Q: What is the target of this antibody? I have two sequences, and the first is the target: MQSATTAPAVPAHHSFARLPAAIDQSGLSRSTIYDLVQRGLFPPPIKAGPKLALWVRSEISAWCAAQIAGKSEDEIKALIVSLVEARKDAA
The second is the starting design, an Fv given as VH and then VL: VH: QVQLVESGAEVKKPGSSVKVSCKASGGLSSTDLYSWVRQAPGQGPEWMGGIPLIDRIPKYAPKFQGRVTITADDFAGTVYMELSSLRSEDTAMYYCAKSDPFTPRGAMDVWGKGTTVTVSS VL: QSVLTQPPSVSAAPGQKVTISCSGSSSNIGSYYVSWYQQLPGTAPKLLIYDNNKRPSGIPDRFSGSKSGTSATLGITGLQTGDEADYYCGTLDRSEIFGAVFGGGTKLTVL

Folding the sequences together gives this model.
């Protein structure tokens, strides 16, 4: 039986990763993260300053869950769009 | 907005090398990707290579691999491109351009004015 | 040869509309976001459209972009004589090891 816990929400608190931590959490190489972001297949970072790019850790987790679930490329693109749109409501 | 200024025009003999600089107003941002793009007379732009400043590992178009070297100097706020073994076909306008590899995705949003390299005997 | 294919020229009268096509492959336009650049005579290229269909600040809404499959299109309405320029599409290409690729350019003449 499916329950509400099988459709988990993004965690209530937010935390950030710089690139090395995003590599560690995702299991992707630096070049793969660059490529997937540029293709719309990995969450893009927030540019918090001219020299500061931060990934939202819960978004990386959502991406990982989609990979575990075997989601298609189109489904992952849709996920990334929804994650970025959801940033507007984080305030 | 960042302004990019390339070094002055150069006339070179075949077989020599040229090194062009690109100074960024306000210095280099570690989140940016700097590219060198050339444009021969009457032709479209041709990407030569670039250097993402987050790791400073340059990437080169296969056509230029082995002849081009791209480096960056944070202290000088400057990116360099050196092209060796010059030929007449290398006569072109050379631009530096800046993009953010993450947002906007890969678009070159700032271009220098360009500098001419003329290769003639 | 440019990696992306554009018509070499287009023309239309002031006030009219043109479209400029850009044809690529699955390794470039099919995989990556498309940008468009305007190059006025004697000047450097200027970013006109990014992320397929978005305009930087200062670009009027009579410039538009779209992408479908392995092709992209730039639309220009309300043509003005100041729009005479070369227009280039650009994107990334997986076969060029994260390298940028461009179209050969389209010369727009406003008659």
């Amino acid at each position: 039986m499916q329950s509400a816990t099988t459709a988990p929400a993004v965690p209530a608190h937010h935390s950030f990763a710089r690139l090395p931590a995003a590599i560690d959490q995702s299991g992707l190489s630096r070049s793969t993260i660059y490529d997937l972001v540029q293709r719309g297949l990995f969450p893009p970072p927030i540019k918090a300053g001219p020299k500061l790019a931060l990934w939202v850790r819960s978004e990386i987790s959502a991406w990982c869950a989609a990979q575990i679930a075997g989601k298609s490329e189109d489904e992952i693109k849709a996920l990334i769009v929804s994650l970025v749109e959801a940033r507007k409501d984080a305030a | 907005q960042v302004q990019l200024v390339e070094s002055g025009a150069e006339v070179k003999k075949p077989g020599s090398s040229v090194k062009v600089s690109c100074k960024a107003s306000g210095g280099l941002s570690s989140t940016d990707l700097y590219s060198w793009v050339r444009q021969a007379p009457g032709q479209g732009p041709e990407w030569m290579g670039g250097i993402p400043l987050i790791d400073r590992i340059p990437k080169y178009a296969p056509k230029f691999q082995g002849r081009v070297t791209i480096t960056a100097d944070d202290f000088a706020g400057t990116v360099y491109m050196e092209l060796s073994s010059l030929r007449s076909e290398d006569t072109a306008m050379y631009y530096c351009a800046k993009s953010d590899p993450f947002t906007p995705r890969g678009a070159m949003d700032v271009w220098g004015k360009g500098t001419t390299v003329t290769v003639s005997s | 040869q440019s990696v992306l294919t554009q018509p070499p020229s287009v023309s239309a009268a002031p006030g009219q509309k043109v479209t400029i096509s850009c044809s690529g492959s699955s390794s470039n336009i099919g995989s990556y976001y498309v940008s468009w650049y305007q190059q006025l005579p004697g000047t450097a290229p200027k970013l006109l459209i990014y992320d397929n269909n978005k305009r930087p600040s200062g670009i009027p809404d009579r410039f538009s972009g779209s992408k479908s499959g392995t092709s992209a299109t730039l639309g220009i309405t309300g043509l003005q004589t100041g729009d005479e320029a070369d227009y280039y599409c650009g994107t990334l290409d997986r076969s060029e090891i994260f390298g940028a690729v461009f179209g050969g350019g389209t010369k727009l003449t406003v008659l």

A: The target is a helix-turn-helix transcriptional regulator from Roseobacteraceae, and the sequence may be just one domain of it. Proteins of this family typically bind DNA. All structures and binding effects discussed here are computed, not measured. Residues are counted straight along each chain, so the numbers are not from an antibody scheme; H: and L: mark the binder's heavy and light chains.

Q: Where does the starting design sit on it?

A: It is modelled on a patch made of helix residues (Leu19, Arg30 to Tyr34, Asp35 to Arg39), a loop around Pro44 and Pro45, and a strand-and-loop stretch from Lys47 to Trp55. The patch mixes greasy and aromatic surface with charge: Arg30, Arg39, Lys47 and Lys51 are positive, Asp35 negative. CDR-H1 lies near target Lys47 to Lys51, CDR-H2 near target Leu19, Arg30 and Tyr34, and CDR-H3 crosses the middle. The light chain covers target Asp35 to Gly40.

Q: Take CDR-H3 first. What does the mutation H:Arg105 to Phe do?

A: This variant is predicted to bind far more weakly, so the starting design remains the current lead. H:Arg105 uses its side chain to hydrogen-bond the backbone of target Val37, and it also lies against target Gln38. Phe is bulky but cannot form that hydrogen bond, which probably explains much of the loss. The model gives no reliable placement for the new side chain.

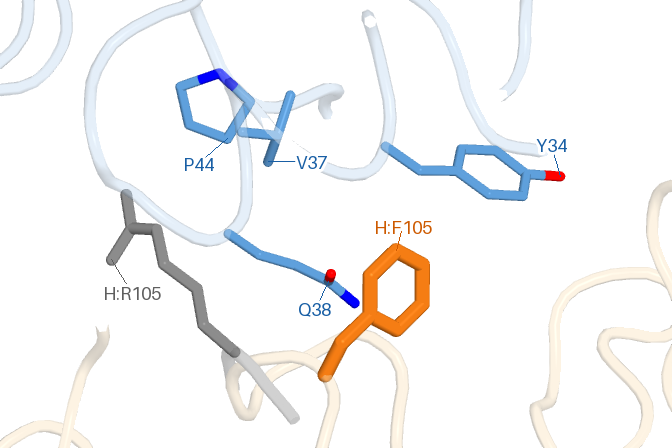
H:Arg105 (gray) to Phe (orange), laid onto the earlier design's pose, with target Tyr34, Val37, Gln38 and Pro44 in blue. Throughout, dashed lines are the polar contacts of just the one model drawn; only those that persist from model to model count as bonds in the text.

Q: What about a pair, H:Ser30 to Lys in CDR-H1 with L:Leu92 to Tyr in CDR-L3?

A: Weaker binding is predicted, and the current lead is unchanged. In the lead, the H:Ser30 side chain hydrogen-bonds the backbone of target Lys51, while L:Leu92 rests on target Gln38. The variant's pose is too uncertain to show what replaces these contacts, so the loss cannot be assigned to either mutation.

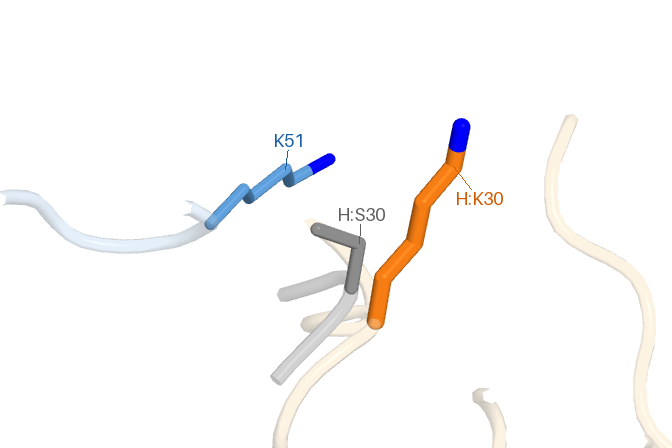
H:Ser30 to Lys, shown with target Lys51.

Q: Suppose H:Asp32 in CDR-H1 becomes Tyr and L:Tyr33 in CDR-L1 becomes Trp?

A: The pair is predicted to bind more weakly than the current lead, which stays in place. H:Asp32 forms a salt bridge with target Lys47, and L:Tyr33 packs against target Gln38 and Gly40. Tyr carries no negative charge to offer that lysine, a plausible contributor to the loss. The part played by Trp is unresolved, since the new contacts cannot be read with confidence.

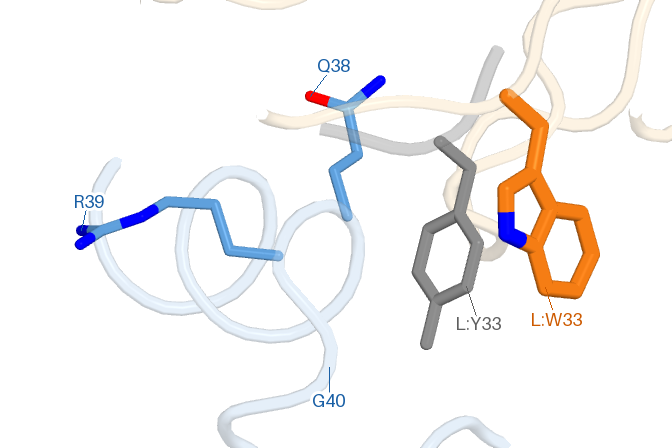
L:Tyr33 to Trp, shown with target Gln38, Arg39 and Gly40.

Q: And H:Phe102 to Leu in CDR-H3, together with L:Tyr32 to Gly in CDR-L1?

A: Again the prediction is weaker binding, and the current lead is kept. H:Phe102 fills a pocket-like contact with target Tyr34, Val37, Pro45 and Trp55. L:Tyr32 hydrogen-bonds target Asp35 and covers target Gln38 and Arg39. Both replacements are smaller, so lost packing is a reasonable inference, but the two effects cannot be separated and the variant has no dependable pose.

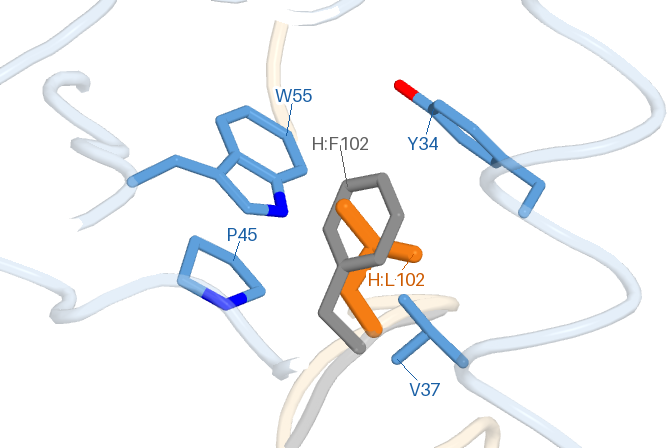
H:Phe102 to Leu, shown with target Tyr34, Val37, Pro45 and Trp55.

Q: Now three at once: H:Ile54 to Ala in CDR-H2, L:Tyr32 to Gln in CDR-L1 and L:Phe98 to Gly in CDR-L3.

A: This variant is predicted to bind far more weakly, and nothing is carried forward. H:Ile54 packs on target Leu19 and Tyr34, L:Tyr32 contacts target Asp35, Gln38 and Arg39, and L:Phe98 lies on target Asp35. All three mutations shrink the side chain, so a loss of buried surface is likely. How much each one costs is unknown, as the modelled complex is not clear enough to tell.

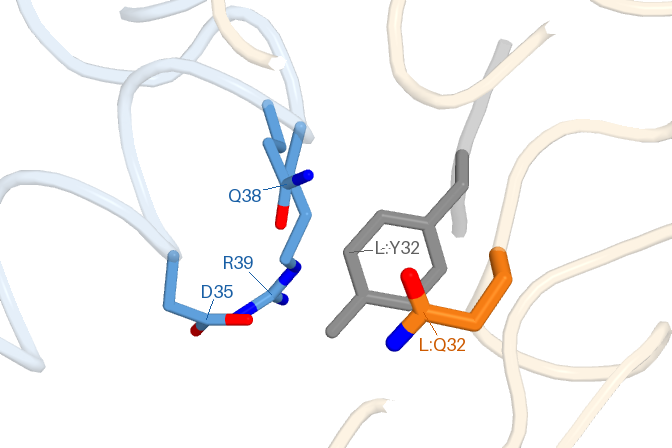
L:Tyr32 to Gln, shown with target Asp35, Gln38 and Arg39.

Q: Another triple: H:Thr31 to Ala in CDR-H1, H:Thr103 to Gln in CDR-H3 and L:Leu92 to Phe in CDR-L3?

A: Predicted binding is about the same, so the current lead is not replaced. H:Thr31 rests on target Lys51, whereas Ala31 rests on target Lys47. Position H:103 has only marginal contact with target Pro44 before and after. At L:92, Phe packs on target Gln38 just as Leu does. The interface is largely preserved, which fits the flat result.

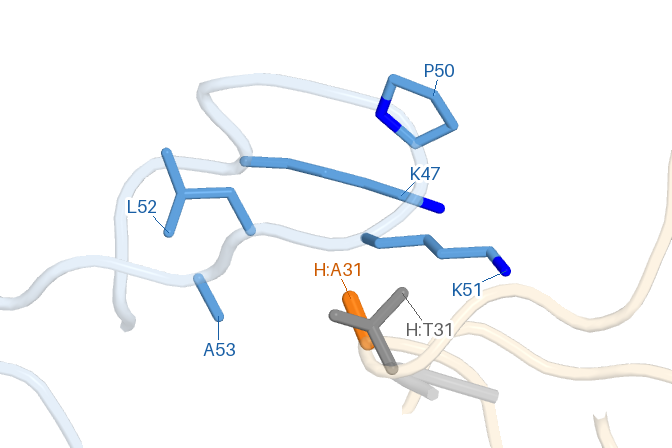
H:Thr31 to Ala, shown with target Lys47, Pro50, Lys51, Leu52 and Ala53.

Q: What if H:Asp32 becomes Glu, with L:Tyr32 to Thr?

A: Far weaker binding is predicted, and the current lead stands. Glu keeps the negative charge that H:Asp32 uses against target Lys47, but it is longer. Thr is much smaller than Tyr and has no aromatic ring to cover target Gln38 and Arg39, which may account for part of the drop. The pair does not show which mutation matters more, and its new contacts are not reliably modelled.

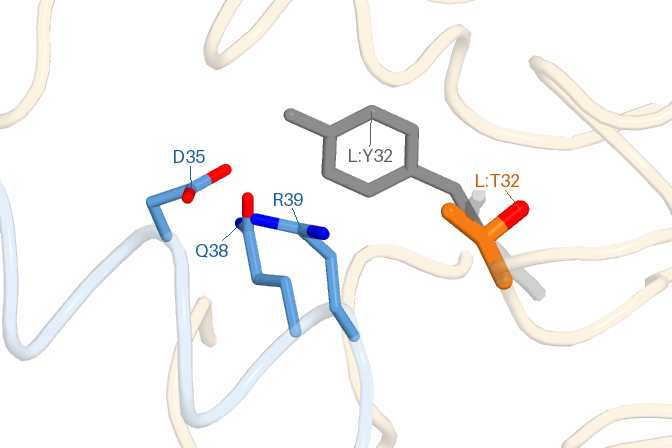
L:Tyr32 to Thr, shown with target Asp35, Gln38 and Arg39.

Q: How does the single mutation H:Pro101 to Met in CDR-H3 fare?

A: It is predicted to bind more tightly and becomes the current lead. Pro101 hydrogen-bonds target Gln38 through its backbone. Met101 keeps that bond and adds side-chain packing on target Tyr34, so the extra hydrophobic contact is the likely benefit. Elsewhere, the H:Leu28 backbone gains a hydrogen bond to target Lys51, while the salt bridge between H:Asp55 and target Arg30 is no longer seen.

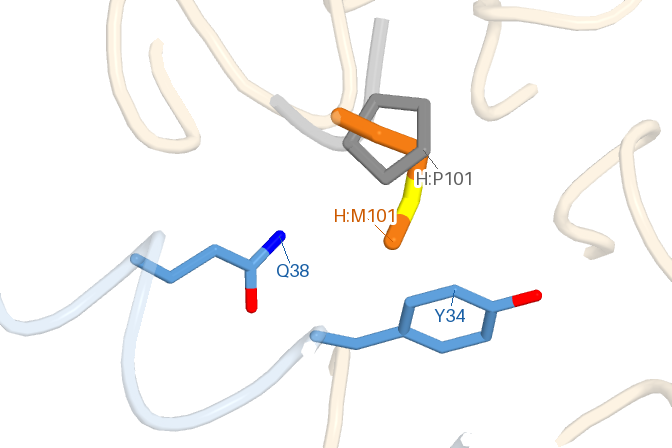
H:Pro101 to Met, shown with target Tyr34 and Gln38.

Q: On that lead, what do H:Ser30 to Arg and H:Ile54 to Leu do together?

A: No real change is predicted, so the current lead keeps Ser30 and Ile54. Arg30 loses the serine side chain's hydrogen bond to the backbone of target Lys51, but gains a backbone-to-backbone one with target Pro50 and still packs on Lys51. Leu54 keeps target Tyr34 but drops Leu19. The salt bridge from H:Asp55 to target Arg30 also returns. These gains and losses may roughly cancel.

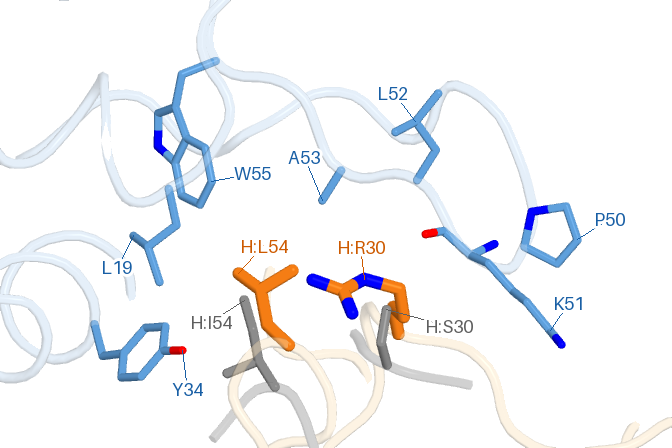
H:Ser30 to Arg and H:Ile54 to Leu, shown with target Leu19, Tyr34, Pro50, Lys51, Leu52, Ala53 and Trp55.

Q: Does H:Phe102 to Trp, paired with L:Arg94 to Asp in CDR-L3, change the picture?

A: Yes, for the worse: the variant is predicted to bind far more weakly, and the current lead holds. H:Phe102 packs among target Tyr34, Val37, Pro45 and Trp55, where the larger Trp may not fit. L:Arg94 sits near target Arg39, a like-charge pairing that Asp would remove, yet the combination still loses. With no trustworthy pose, the blame cannot be divided.

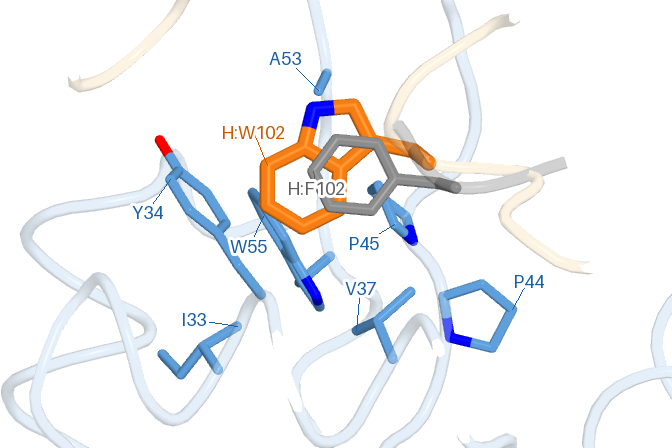
H:Phe102 to Trp, shown with target Ile33, Tyr34, Val37, Pro44, Pro45, Ala53 and Trp55.

Q: And H:Asp55 to Leu in CDR-H2, on its own?

A: Binding is predicted to be far weaker, and Asp55 stays in the current lead. In that lead it packs on target Arg30 and Tyr34. Leu is similar in size but has no charge, so losing the negative partner beside Arg30 is the likely cause. The replacement's own contacts are not confidently modelled.

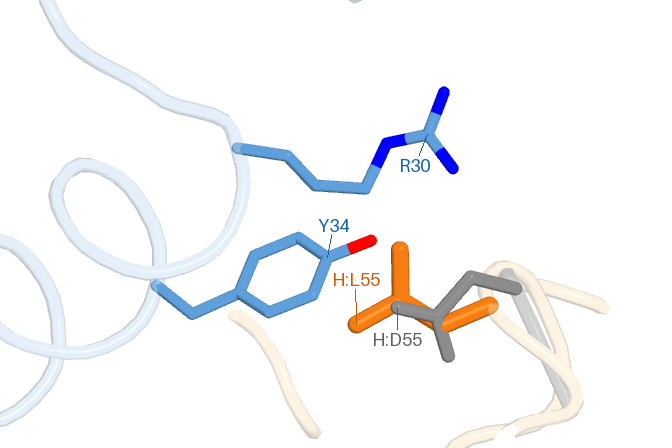
H:Asp55 to Leu, laid onto the earlier design's pose, with target Arg30 and Tyr34.

Q: Next, H:Leu28 to Glu in CDR-H1, H:Phe102 to Leu in CDR-H3 and L:Leu92 to Glu in CDR-L3?

A: The triple is predicted to bind more weakly, leaving the current lead as it was. This time the new contacts are visible. Glu28 loses the backbone hydrogen bond to target Lys51. Leu102 touches target Pro45 and Lys47 but gives up Tyr34, Val37 and Trp55. Glu92 still packs on target Gln38 but sits near the like-charged Asp35. New contacts from H:Ser29, H:Ile54 and H:Asp55 do not make up for this. Reduced packing at 102 may contribute, though the triple cannot prove it.

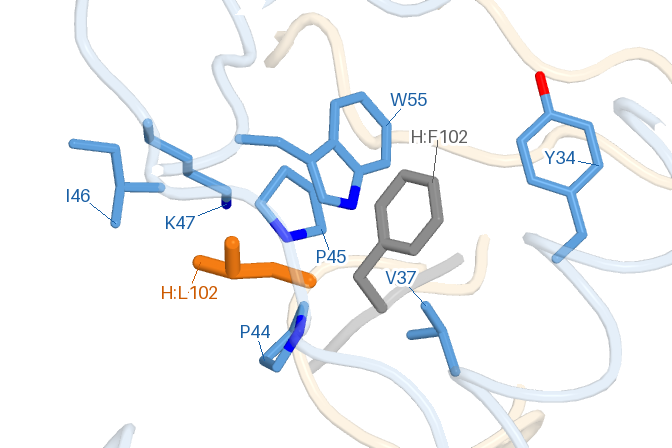
H:Phe102 to Leu, shown with target Tyr34, Val37, Pro44, Pro45, Ile46, Lys47 and Trp55.

Q: What about H:Ser29 to Tyr in CDR-H1, L:Ser31 to Leu in CDR-L1 and L:Ile97 to Leu in CDR-L3?

A: Tighter binding is predicted, and all three mutations enter the current lead. Tyr29 trades the serine's hydrogen bond to the backbone of target Pro50 for packing on Pro50 and Lys51. Leu97 packs on target Ser31, Tyr34 and Asp35, which Ile97 hardly reaches. Leu31 stays at the edge, near target Gln38 and Arg39. The salt bridge from H:Asp55 to target Arg30 reappears, while H:Ser30 and H:Thr31 each lose a hydrogen bond. Added packing is the probable gain, but no single mutation can claim it.

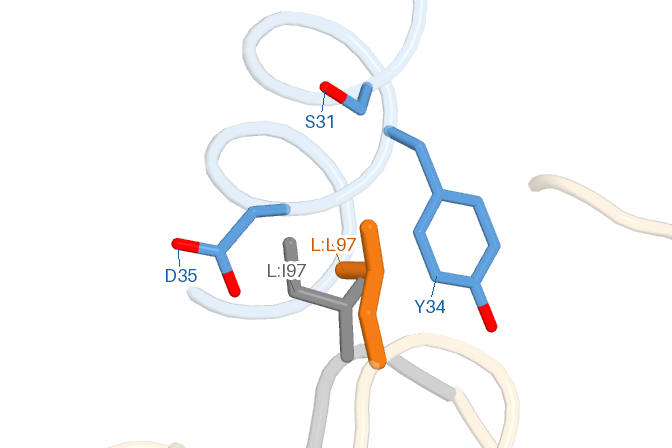
L:Ile97 to Leu, shown with target Ser31, Tyr34 and Asp35.

Q: From there, how about H:Leu33 to Ile in CDR-H1 with L:Tyr32 to Asn?

A: The prediction is far weaker binding, so neither mutation is kept. H:Leu33 only grazes target Tyr34. L:Tyr32 does more in the current lead, hydrogen-bonding target Asp35 and packing on Asp35, Gln38 and Arg39. Asn is polar but small and not aromatic, so lost coverage there is a fair suspicion. The pairing and the unclear pose leave it unproven.

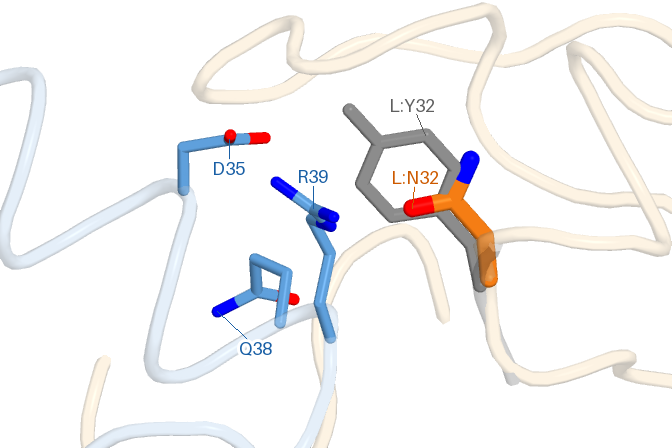
L:Tyr32 to Asn, laid onto the earlier design's pose, with target Asp35, Gln38 and Arg39.

Q: Does L:Tyr33 to Phe matter by itself?

A: Hardly: predicted binding is about the same, and the current lead retains Tyr33. Phe keeps the aromatic ring and still packs on target Gln38 and Gly40, though contact with Arg39 goes. Small packing contacts from L:Tyr32 and L:Leu97 also disappear. The result suggests that the tyrosine's hydroxyl is not essential here.

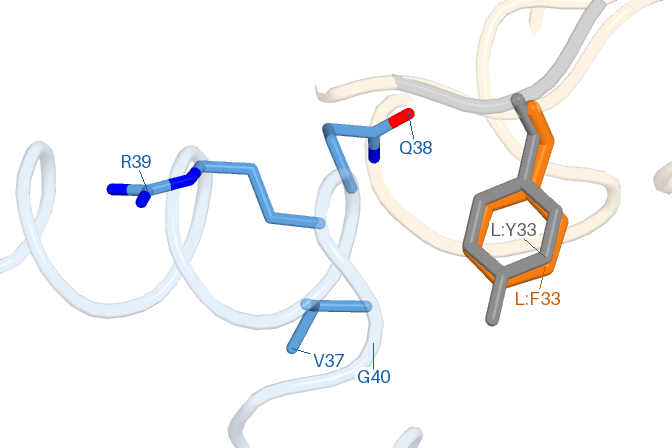
L:Tyr33 to Phe, shown with target Val37, Gln38, Arg39 and Gly40.

Q: And H:Ser30 to Arg, H:Thr31 to Lys and L:Tyr32 to Pro combined?

A: This variant is predicted to bind far more weakly, and the current lead is untouched. H:Ser30 has only slight contact with target Lys51 in this lead, while the H:Thr31 side chain hydrogen-bonds the backbone of target Pro50. L:Tyr32 again holds target Asp35, Gln38 and Arg39. Pro cannot supply the tyrosine's aromatic ring or its hydrogen bond, a possible factor. The shares of the three mutations remain unknown, and no new contacts can be read reliably.

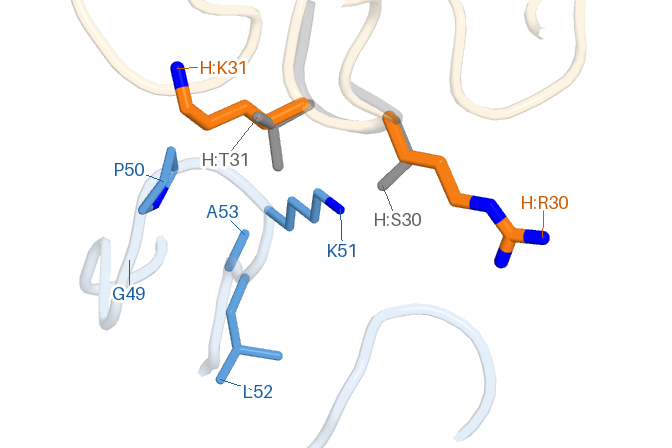
H:Ser30 to Arg and H:Thr31 to Lys, laid onto the earlier design's pose, with target Gly49, Pro50, Lys51, Leu52 and Ala53.

Q: What happens with H:Leu53 to Ile in CDR-H2 and L:Gly99 to Arg in CDR-L3?

A: The pair is predicted to bind more tightly and becomes the current lead. Neither position has a lasting contact with the target, before or after. H:Asp55 gains packing on target Arg30, and L:Tyr32 loses packing on Asp35. Those shifts do not clearly explain the improvement, nor show which mutation brings it.

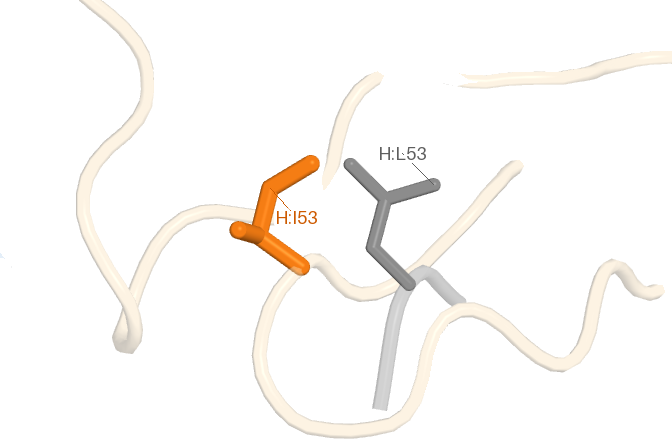
H:Leu53 to Ile, with no target residue close enough to be drawn.

Q: Which design is best overall, and how does it compare with the start?

A: The last lead is the overall best, and it is predicted to bind far more tightly than the starting design. It carries H:Ser29 to Tyr, H:Leu53 to Ile, H:Pro101 to Met, L:Ser31 to Leu, L:Ile97 to Leu and L:Gly99 to Arg. Its modelled interface is only moderately certain. The final sequence, VH then VL, is: VH: QVQLVESGAEVKKPGSSVKVSCKASGGLYSTDLYSWVRQAPGQGPEWMGGIPIIDRIPKYAPKFQGRVTITADDFAGTVYMELSSLRSEDTAMYYCAKSDMFTPRGAMDVWGKGTTVTVSS VL: QSVLTQPPSVSAAPGQKVTISCSGSSSNIGLYYVSWYQQLPGTAPKLLIYDNNKRPSGIPDRFSGSKSGTSATLGITGLQTGDEADYYCGTLDRSELFRAVFGGGTKLTVL

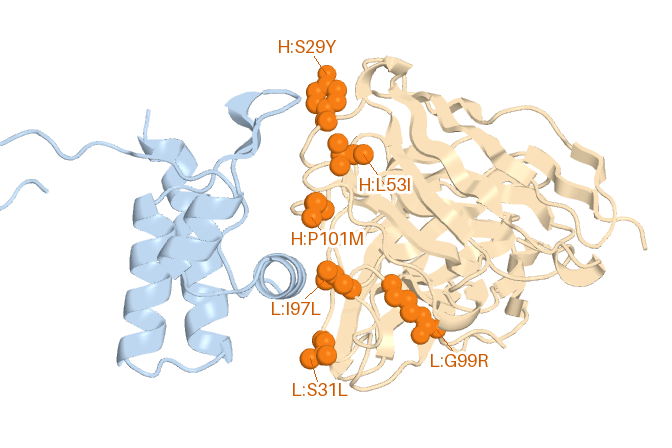
The whole final complex, with the target pale blue, the binder pale orange and the side chains that differ from the start as orange spheres.

Q: So what does this target want from a binder?

A: The predictions favor a negative side chain facing target Arg30: H:Asp55 does this, and Leu alone there is very costly. They also favor H:Arg105, which reaches the backbone of target Val37; Phe alone fails badly. At H:101, Met adds useful packing on target Tyr34.

Other lessons are less certain because mutations came together. Phe looks best at H:102, against target Tyr34, Val37, Pro45 and Trp55, since variants with Leu or Trp all lose. L:Tyr32 appears valuable beside target Asp35, Gln38 and Arg39: Gly, Gln, Thr, Asn and Pro each appear in a losing combination. At H:32, near target Lys47, variants with Tyr or Glu lose, so keeping Asp is the cautious choice. Packing from H:Tyr29 and L:Leu97 belongs to a favorable trio.

Some positions are more forgiving. L:33 accepts Phe in place of Tyr, and L:92 tolerates Phe within a neutral triple, while Tyr or Glu there appears only in losing sets. H:30 tolerates Arg in one pair but not in every combination.

What the predictions advise against is removing the charge at H:55, giving up the hydrogen bond at H:105, or trimming the large side chains over the central helix. The benefit from H:Ile53 and L:Arg99 is best treated as a joint effect without a known cause.